The target was the bacterial hydrogenase maturation factor HypA.

Target sequence: MHELSIAASLVESVEQAARRAGAQRVARVFLRLGALSGVAKDALLFGYDVATAGTLLEGSRLVIEEVAVAVHCETCRRDVKLSSIQDFRCPVCGQPCAQIAAGRELEITGIEIEVADDASLQAESA

Starting minibinder sequence: NNKKRKLIPMEPVSIYGKMLRKFIEENKSIMSKEELRIEAIKAFRKQFHDNPDVIELFREYIKEFL

The two are predicted to dock like this:
């Protein structure tokens, strides 16, 4: 998979949600991006600019929350953060860890849209 | 023209899950379930820079869709 393909799928999902909400355009998209997602942040941002051209998202900003790798250490019986995706050993006890607790996220969590202000219908209520 | 900005929270939508469902839907008439599994693993493998620990965890994730 290429970051442009991921950006295209993101645009499709956001456009569906934005149209259902009556958006005139999308201002921001909020994404959680895990260190184990397999997605380079800068490549995704470039692909986002390409994928949004000519869509409801053109000119919008992709707001990325990066999520560190965390594993469950069986020896310590707790979740521990890792500083690298290249070494899956517990930083406390040194034992290998196989259970990923965080870091695989590639998720849209919300959007900010612009909608028209609707002032026209209230004159008839009485 | 007055325009309002509104924040629309979304339940977290897995982009990989959506892409896998689309791949399965587009190919299920021409591929067996096992062929779909193999081709999905190939398609996502390059994204993980051939990291075998991450690829193995992704194999377990793919089982949820097949």
């Amino acid at each position: 998979m290429h970051e442009l393909s991921i950006a295209a799928s993101l645009v499709e999902s956001v456009e569906q949600a934005a149209r259902r909400a009556g958006a005139q355009r999308v201002a921001r998209v909020f994404l959680r991006l895990g260190a184990l997602s397999g997605v380079a942040k800068d490549a995704l941002l470039f692909g986002y600019d390409v994928a949004t051209a000519g869509t409801l998202l053109e000119g919008s900003r992709l707001v990325i929350e990066e999520v560190a790798v965390a594993v469950h250490c069986e020896t310590c019986r707790r979740d521990v953060k890792l500083s690298s995706i290249q070494d899956f050993r517990c930083p406390v006890c040194g034992q290998p860890c196989a259970q990923i607790a965080a870091g695989r996220e590639l998720e849209i969590t919300g959007i900010e849209i612009e909608v028209a202000d609707d002032a026209s219908l209230q004159a008839e209520s009485a | 023209n007055n325009k309002k900005r509104k924040l629309i929270p979304m339940e977290p939508v897995s982009i990989y899950g959506k892409m896998l469902r689309k791949f399965i839907e587009e190919n299920k008439s021409i591929m067996s379930k096992e062929e779909l599994r193999i081709e999905a693993i190939k398609a996502f493998r390059k994204q993980f820079h051939d990291n075998p620990d991450v690829i193995e965890l992704f194999r377990e994730y793919i089982k949820e869709f097949l």

None of these binders was made or tested; all structures and binding effects are predictions.

## Candidate 1: I8V

Binder I8 lay against target I111 and I113 and formed a backbone hydrogen bond with I111. Following I8V, the complex was predicted to be equally stable. Valine kept these contacts, suggesting that isoleucine's extra carbon was dispensable. The starting design remained the parent, the best design so far and the basis of the next candidate.

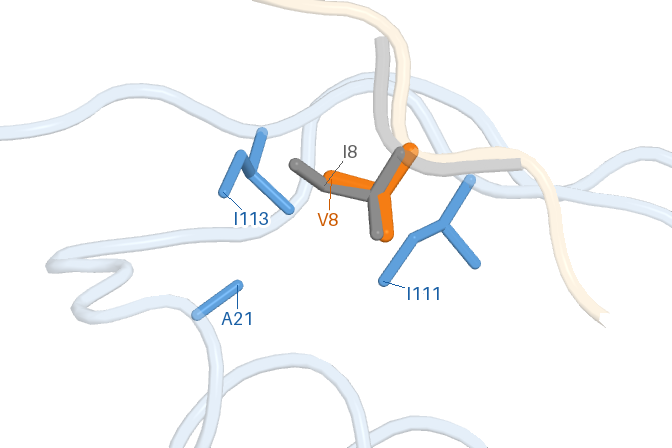
I8V beside target A21, I111 and I113, with the old side chain gray, the new one orange and target residues blue. Dashes in these pictures mark polar contacts in a single prediction; the text counts only contacts that most of the models share.

## Candidate 2: L7F+Q47D

Binder L7 touched target F30 and E112, while binder Q47 touched target M1. In the parent, L7F+Q47D seemed inconsequential for predicted binding. The phenylalanine met target F30, G110 and I111, and the aspartate met target H2, perhaps an even exchange of contacts. Neither substitution was kept.

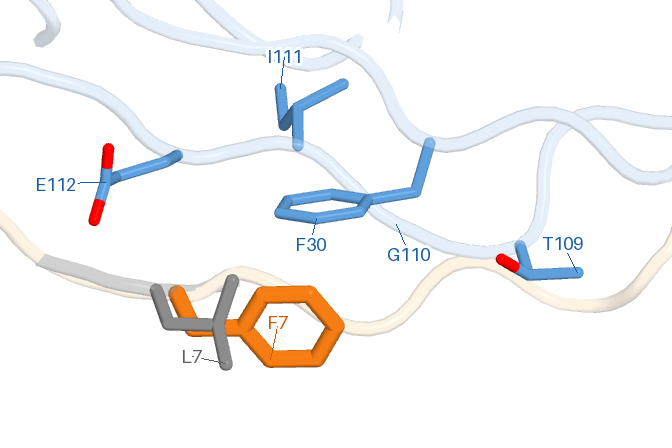
L7F with target F30, G110, I111 and E112.

## Candidate 3: R5H+I8V+D53Y

Binder R5 formed salt bridges with target E112 and E114, I8 rested on target I111 and I113, and D53 grazed target F88. Where R5H+I8V+D53Y was made, predicted affinity climbed, and this became the parent.

Y53, on the binder's third helix, packed against target L36, F88, I100 and R104. H5 hydrogen-bonded to the glutamates, and V8 kept the isoleucine's contacts. An aromatic ring plausibly suited the largely nonpolar patch better than a carboxylate, although D53Y was not tried alone.

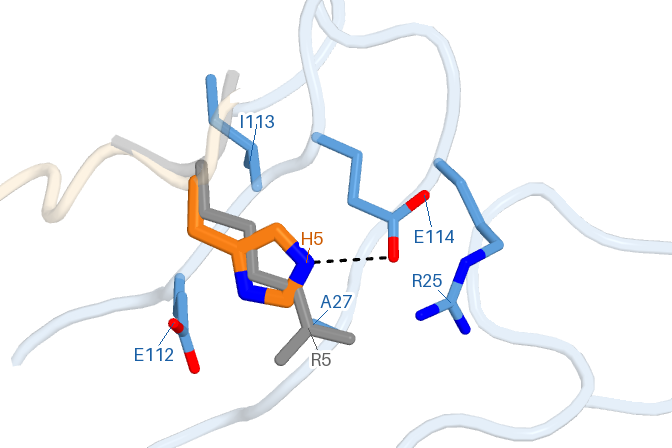
R5H with target R25, A27, E112 and E114.

## Candidate 4: K3T+K4R+V13Q

Binder K3 brushed target E114 and V115, K4 contacted target V115 and paired its charge with target D117, and V13 made a backbone hydrogen bond with target I108. K3T+K4R+V13Q was modelled as a compromised binder and was dropped. R4 lacked the salt bridge and Q13 the backbone bond, and either loss could have contributed.

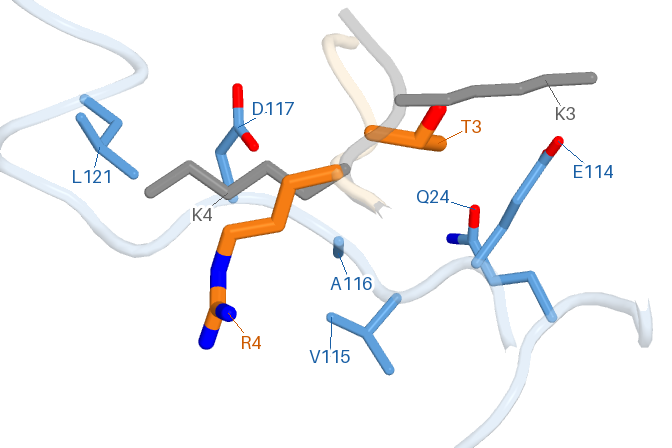
K4R and K3T with target E114, V115 and D117.

## Candidate 5: H5R+L57V

Binder H5 hydrogen-bonded to target E112 and E114, and L57 leaned on target R104. The predicted interaction of H5R+L57V gained greatly in strength over the parent, which it replaced.

Arginine restored the salt bridges and touched target A27, while V57 still met target R104. Elsewhere, binder Y16 moved its hydrogen bond from the backbone of target S37 to that of R104, and binder Q47 bonded to target S5. Charge pairing and a better-seated third helix may both have helped.

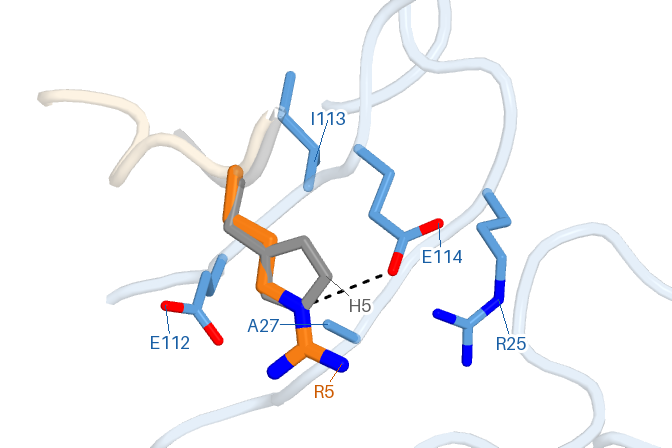
H5R with target R25, A27, E112 and E114.

## Candidate 6: R5K+V13M+V57I

Binder R5 paired with target E112 and E114, V13 bonded to the backbone of target I108, and V57 touched target R104. Following R5K+V13M+V57I, the modelled complex was less stable, so the parent stayed. I57 still reached target R104, but K5 made no salt bridges and M13 lost the backbone bond, both plausible costs.

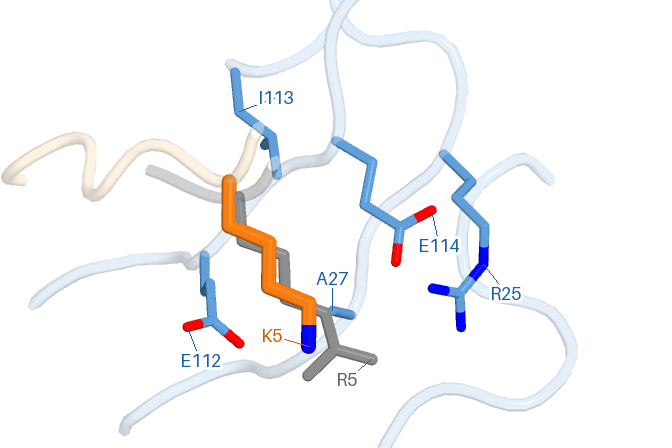
R5K with target A27, E112 and E114.

## Candidate 7: R5L+V8Q+M10L

Binder R5 engaged the target glutamates, V8 touched target A21, I111 and I113, and M10 covered target G110 and I111. R5L+V8Q+M10L appeared highly unfavorable to predicted binding and was set aside. L5 could not form salt bridges, Q8 lost target I113, and L10 lost target I111 while gaining other contacts. Removing a paired charge and placing an amide among nonpolar residues may both have hurt.

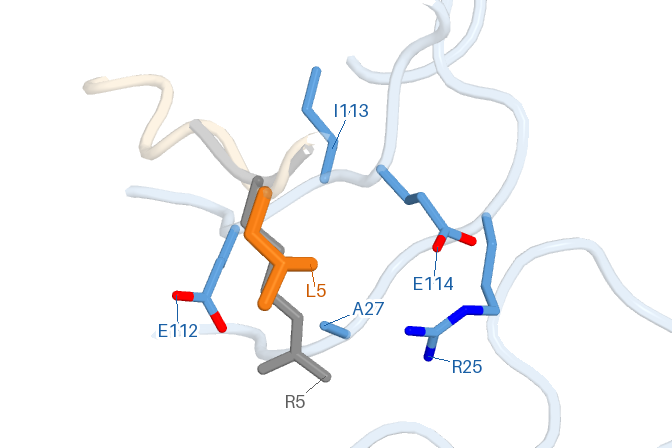
R5L with target A27, E112 and E114.

## Candidate 8: F48L+V57M

Binder F48 sat against target I6, and V57 against target R104. Where F48L+V57M was made, computed affinity fell sharply, and the parent stood. L48 had no lasting target contact, and M57 only skimmed the arginine. Leucine may have been too short and methionine poorly shaped, but their effects could not be separated.

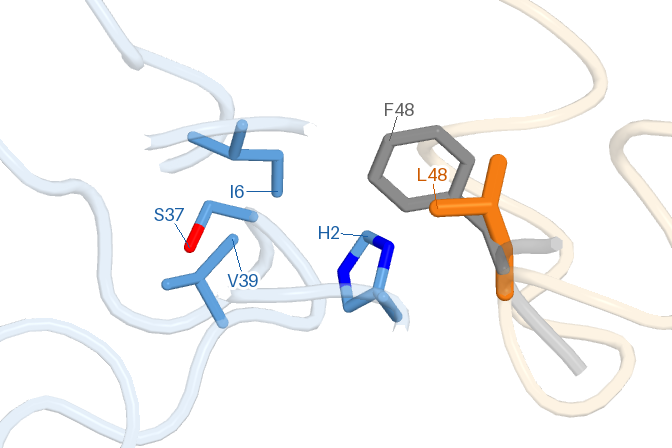
F48L with target H2, I6, S37 and V39.

## Candidate 9: K3R

Binder K3 made only glancing contact with target E114, V115 and D117. K3R behaved in the prediction as a binder equivalent to the parent and was not retained. R3 formed a salt bridge with target E114 but also approached target R25, so repulsion may have offset attraction.

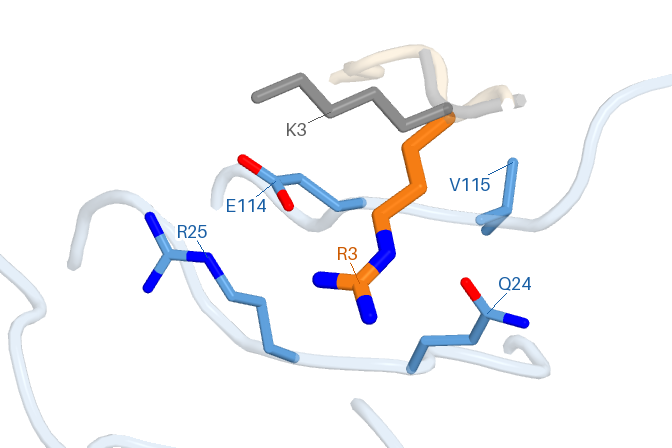
K3R with target Q24, R25, E114 and V115.

## Candidate 10: Y53V

Binder Y53 spanned target L36, F88, I100 and R104. The modelled interaction of Y53V lost much of the parent's strength, and tyrosine was retained. Valine held on to target F88 alone. This single substitution suggested that being nonpolar was insufficient here: the side chain also needed the reach to cover the patch.

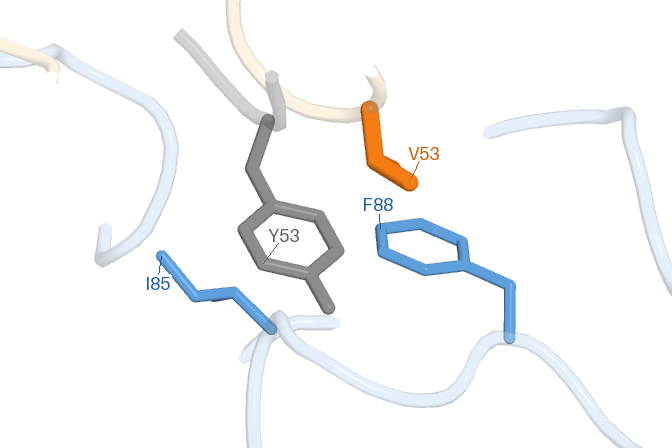
Y53V with target I85 and F88, the old binder laid onto the new pose.

## Candidate 11: R5K

Binder R5 touched target A27 and bridged to target E112 and E114, despite the nearby positive charge of target R25. Following R5K, the complex was predicted to be far less stable, so arginine stayed.

Lysine still touched the glutamates but lost the salt bridges and the alanine contact. Arginine's longer side chain and broad guanidinium group probably spanned the carboxylates as lysine's amine could not. The contacts did not explain why candidate 6, which included R5K, suffered less.

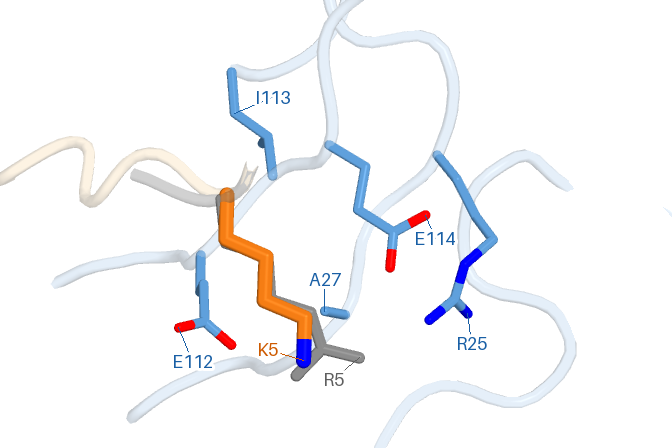
R5K with target R25, A27, E112 and E114.

## Candidate 12: K4I+S14T+E60Y

Binder K4 bonded to the backbone of target V115, S14 grazed target L106 and E107, and E60 formed a salt bridge with target R104. Placed in the parent, K4I+S14T+E60Y seemed strongly unfavorable to predicted binding and was discarded. The binder could not be positioned reliably on HypA, so no contacts could explain the result.

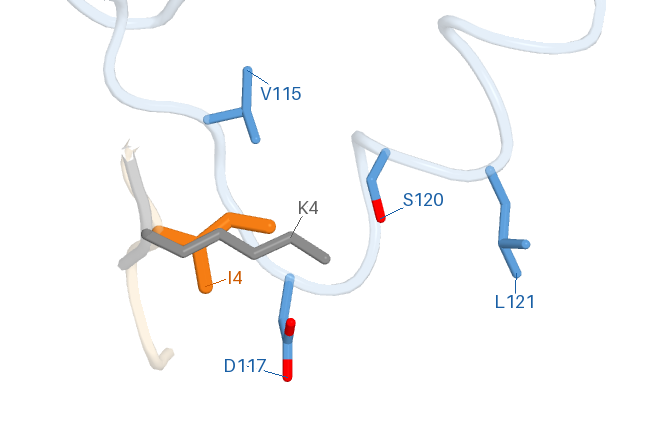
K4I with target V115, D117, S120 and L121.

## Candidate 13: N1Y+P12L

Binder N1 had no persistent target contact, and P12 lightly touched target E107, I108 and T109. Where N1Y+P12L was made, expected affinity dropped steeply, and neither substitution was kept. The new residues made similarly scant contact, leaving the loss unexplained. Proline restricts backbone rotation, so it may have held the binder's loop in a useful shape.

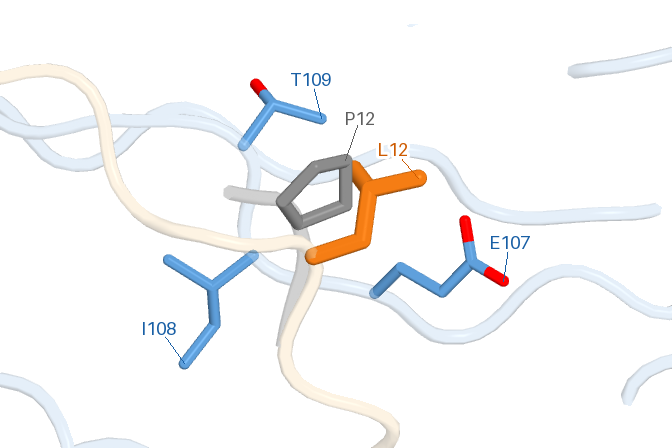
P12L with target E107, I108 and T109.

## Candidate 14: V57A

Binder V57 rested on target R104. V57A was modelled as a severely compromised binder, and valine stayed. Alanine still touched the arginine, but binder Y16 and Q47 lost their hydrogen bonds to target R104 and S5, respectively. Valine's size may have set how the helices sat on HypA, which would also fit the lower-ranked designs with larger residues here, although those carried other differences.

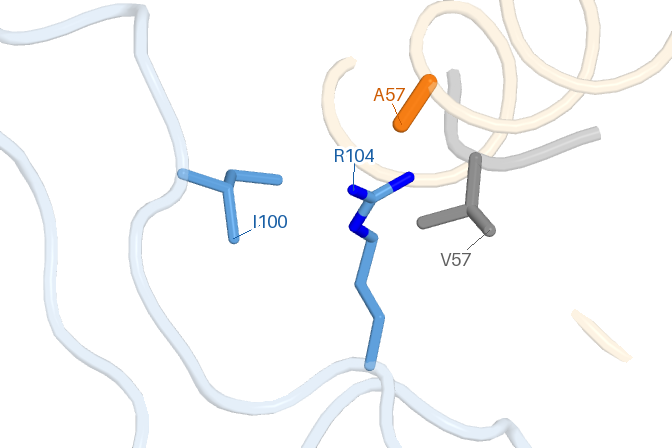
V57A with target I100 and R104, the old binder laid onto the new pose.

## Candidate 15: K3Y+K6W+M10F

Binder K3 lay loosely by target E114, K6 bonded to the backbone of target I113, and M10 touched target G110 and I111. The predicted interaction of K3Y+K6W+M10F was far weaker than that of the parent, which remained. No trustworthy bound arrangement emerged. The bulky rings might have crowded the target's strand, but none could be blamed individually.

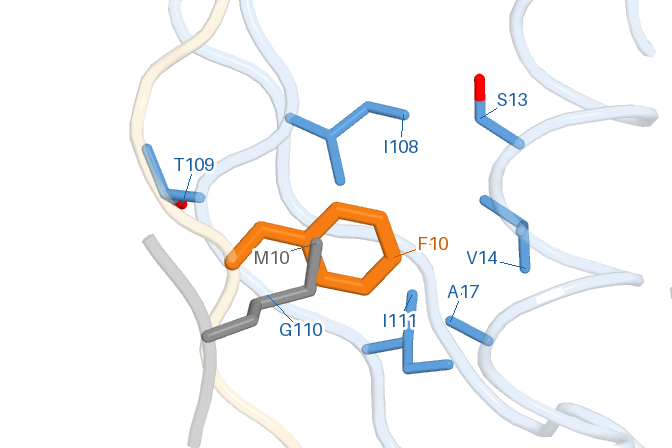
M10F with target A17, I108, G110 and I111.

## Candidate 16: K18I

K18, on the binder's first helix, touched target S13. Following K18I, the computed complex was more stable, and this became the parent. Isoleucine packed against both S9 and S13, a turn apart on a target helix. A branched, uncharged side chain probably covered these small residues better than a flexible lysine.

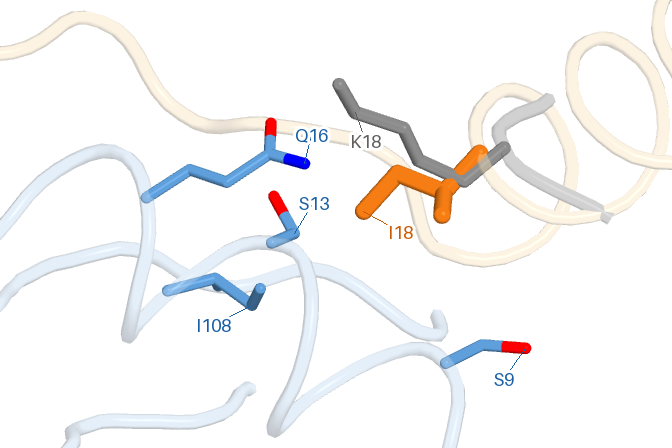
K18I with target S9, S13, Q16 and I108.

## Candidate 17: I15R

Binder I15 nestled among target I6, L10, L106 and I108 and bonded to the backbone of L106. I15R appeared very unfavorable to predicted binding and was rejected. The variant's placement was too uncertain for its contacts to be read. The likely cause was the cost of forcing a long, charged side chain into a hydrophobic pocket.

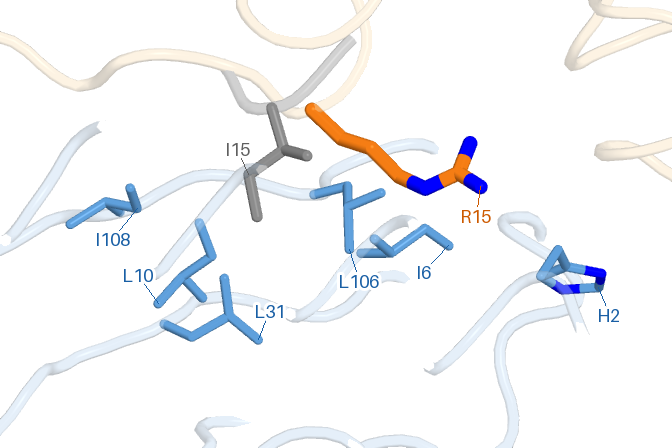
I15R with target I6, L10, L106 and I108, the variant laid onto the earlier design's pose.

## Candidate 18: N2Y+R5M+H49Y

Binder N2 made a backbone hydrogen bond with target D117, R5 paired with the target glutamates, and H49 hydrogen-bonded to target H2. Where N2Y+R5M+H49Y was made, predicted affinity declined, so the parent was kept. Each new residue still touched those partners but lacked the polar bonds, suggesting that packing alone did not compensate.

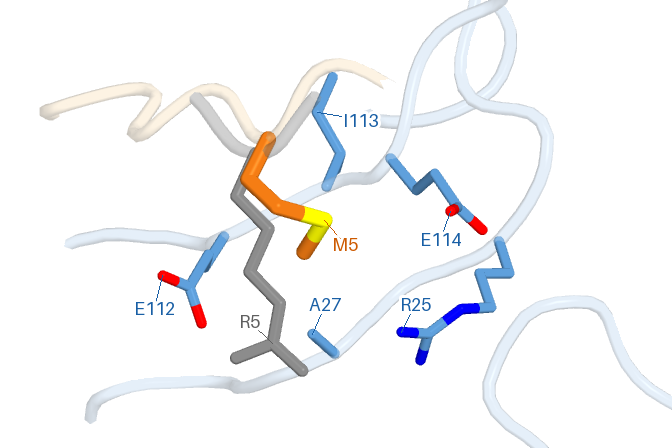
R5M with target E112, I113 and E114.

## Candidate 19: K3T+E11K+V13Q

Binder K3 brushed the area around target V115, E11 grazed target I108, and V13 bonded to that isoleucine's backbone. K3T+E11K+V13Q was predicted to bind about as well as the parent and was not adopted.

T3 packed against target V115, and this time Q13 preserved the backbone bond. That cast suspicion on K4R in candidate 4, although the different parent and the presence of E11K prevented a firm conclusion.

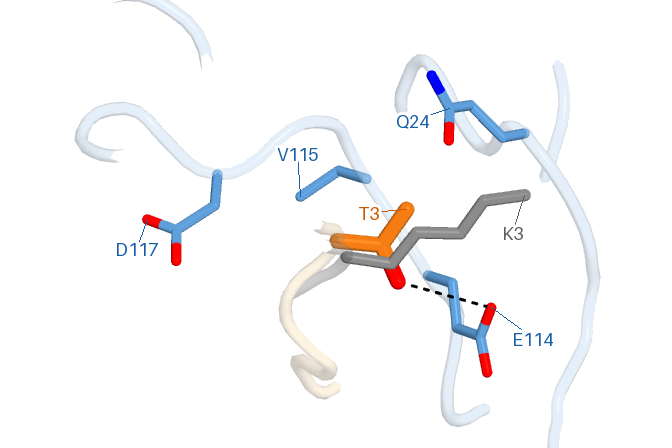
K3T with target Q24, E114, V115 and D117.

## The final design

The best design was candidate 16, which carried I8V+K18I+D53Y+L57V relative to the start. It was predicted to bind far better than the starting design, with a confidently modelled interface.

Final sequence: NNKKRKLVPMEPVSIYGIMLRKFIEENKSIMSKEELRIEAIKAFRKQFHDNPYVIEVFREYIKEFL

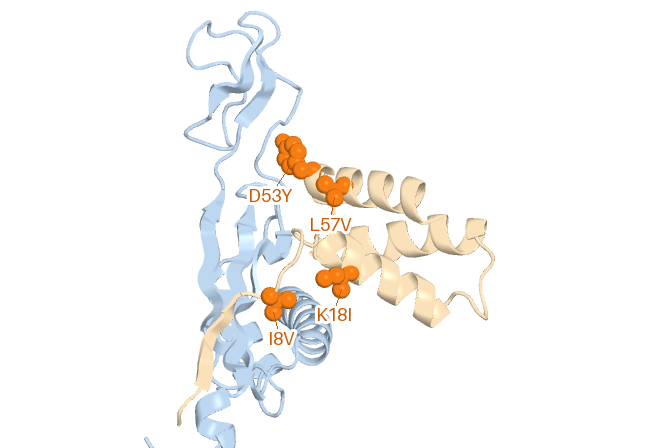
The final complex, with the target pale blue, the binder pale orange and side chains that differ from the start as orange spheres.

## What HypA wanted from a binder

The predictions favored a binder whose strand and following loop made backbone hydrogen bonds along target L106 to D117, anchored by well-fitted side chains. They favored arginine at binder position 5 for target E112 and E114, and a hydrophobic residue such as isoleucine at 15 for the pocket of target I6, L10, L106 and I108. A large aromatic at 53 suited target L36, F88, I100 and R104, valine at 57 suited target R104, and isoleucine at 18 outperformed lysine against target S9 and S13. Binder position 8 accepted valine or isoleucine, and position 3 tolerated some variation.

The clearest things to avoid were charge at binder position 15, smaller side chains at 53 or 57, and even the conservative change to lysine at 5. Combined substitutions argued less firmly for leaving binder K4, M10, P12 and F48 alone and against crowding the strand with aromatic rings.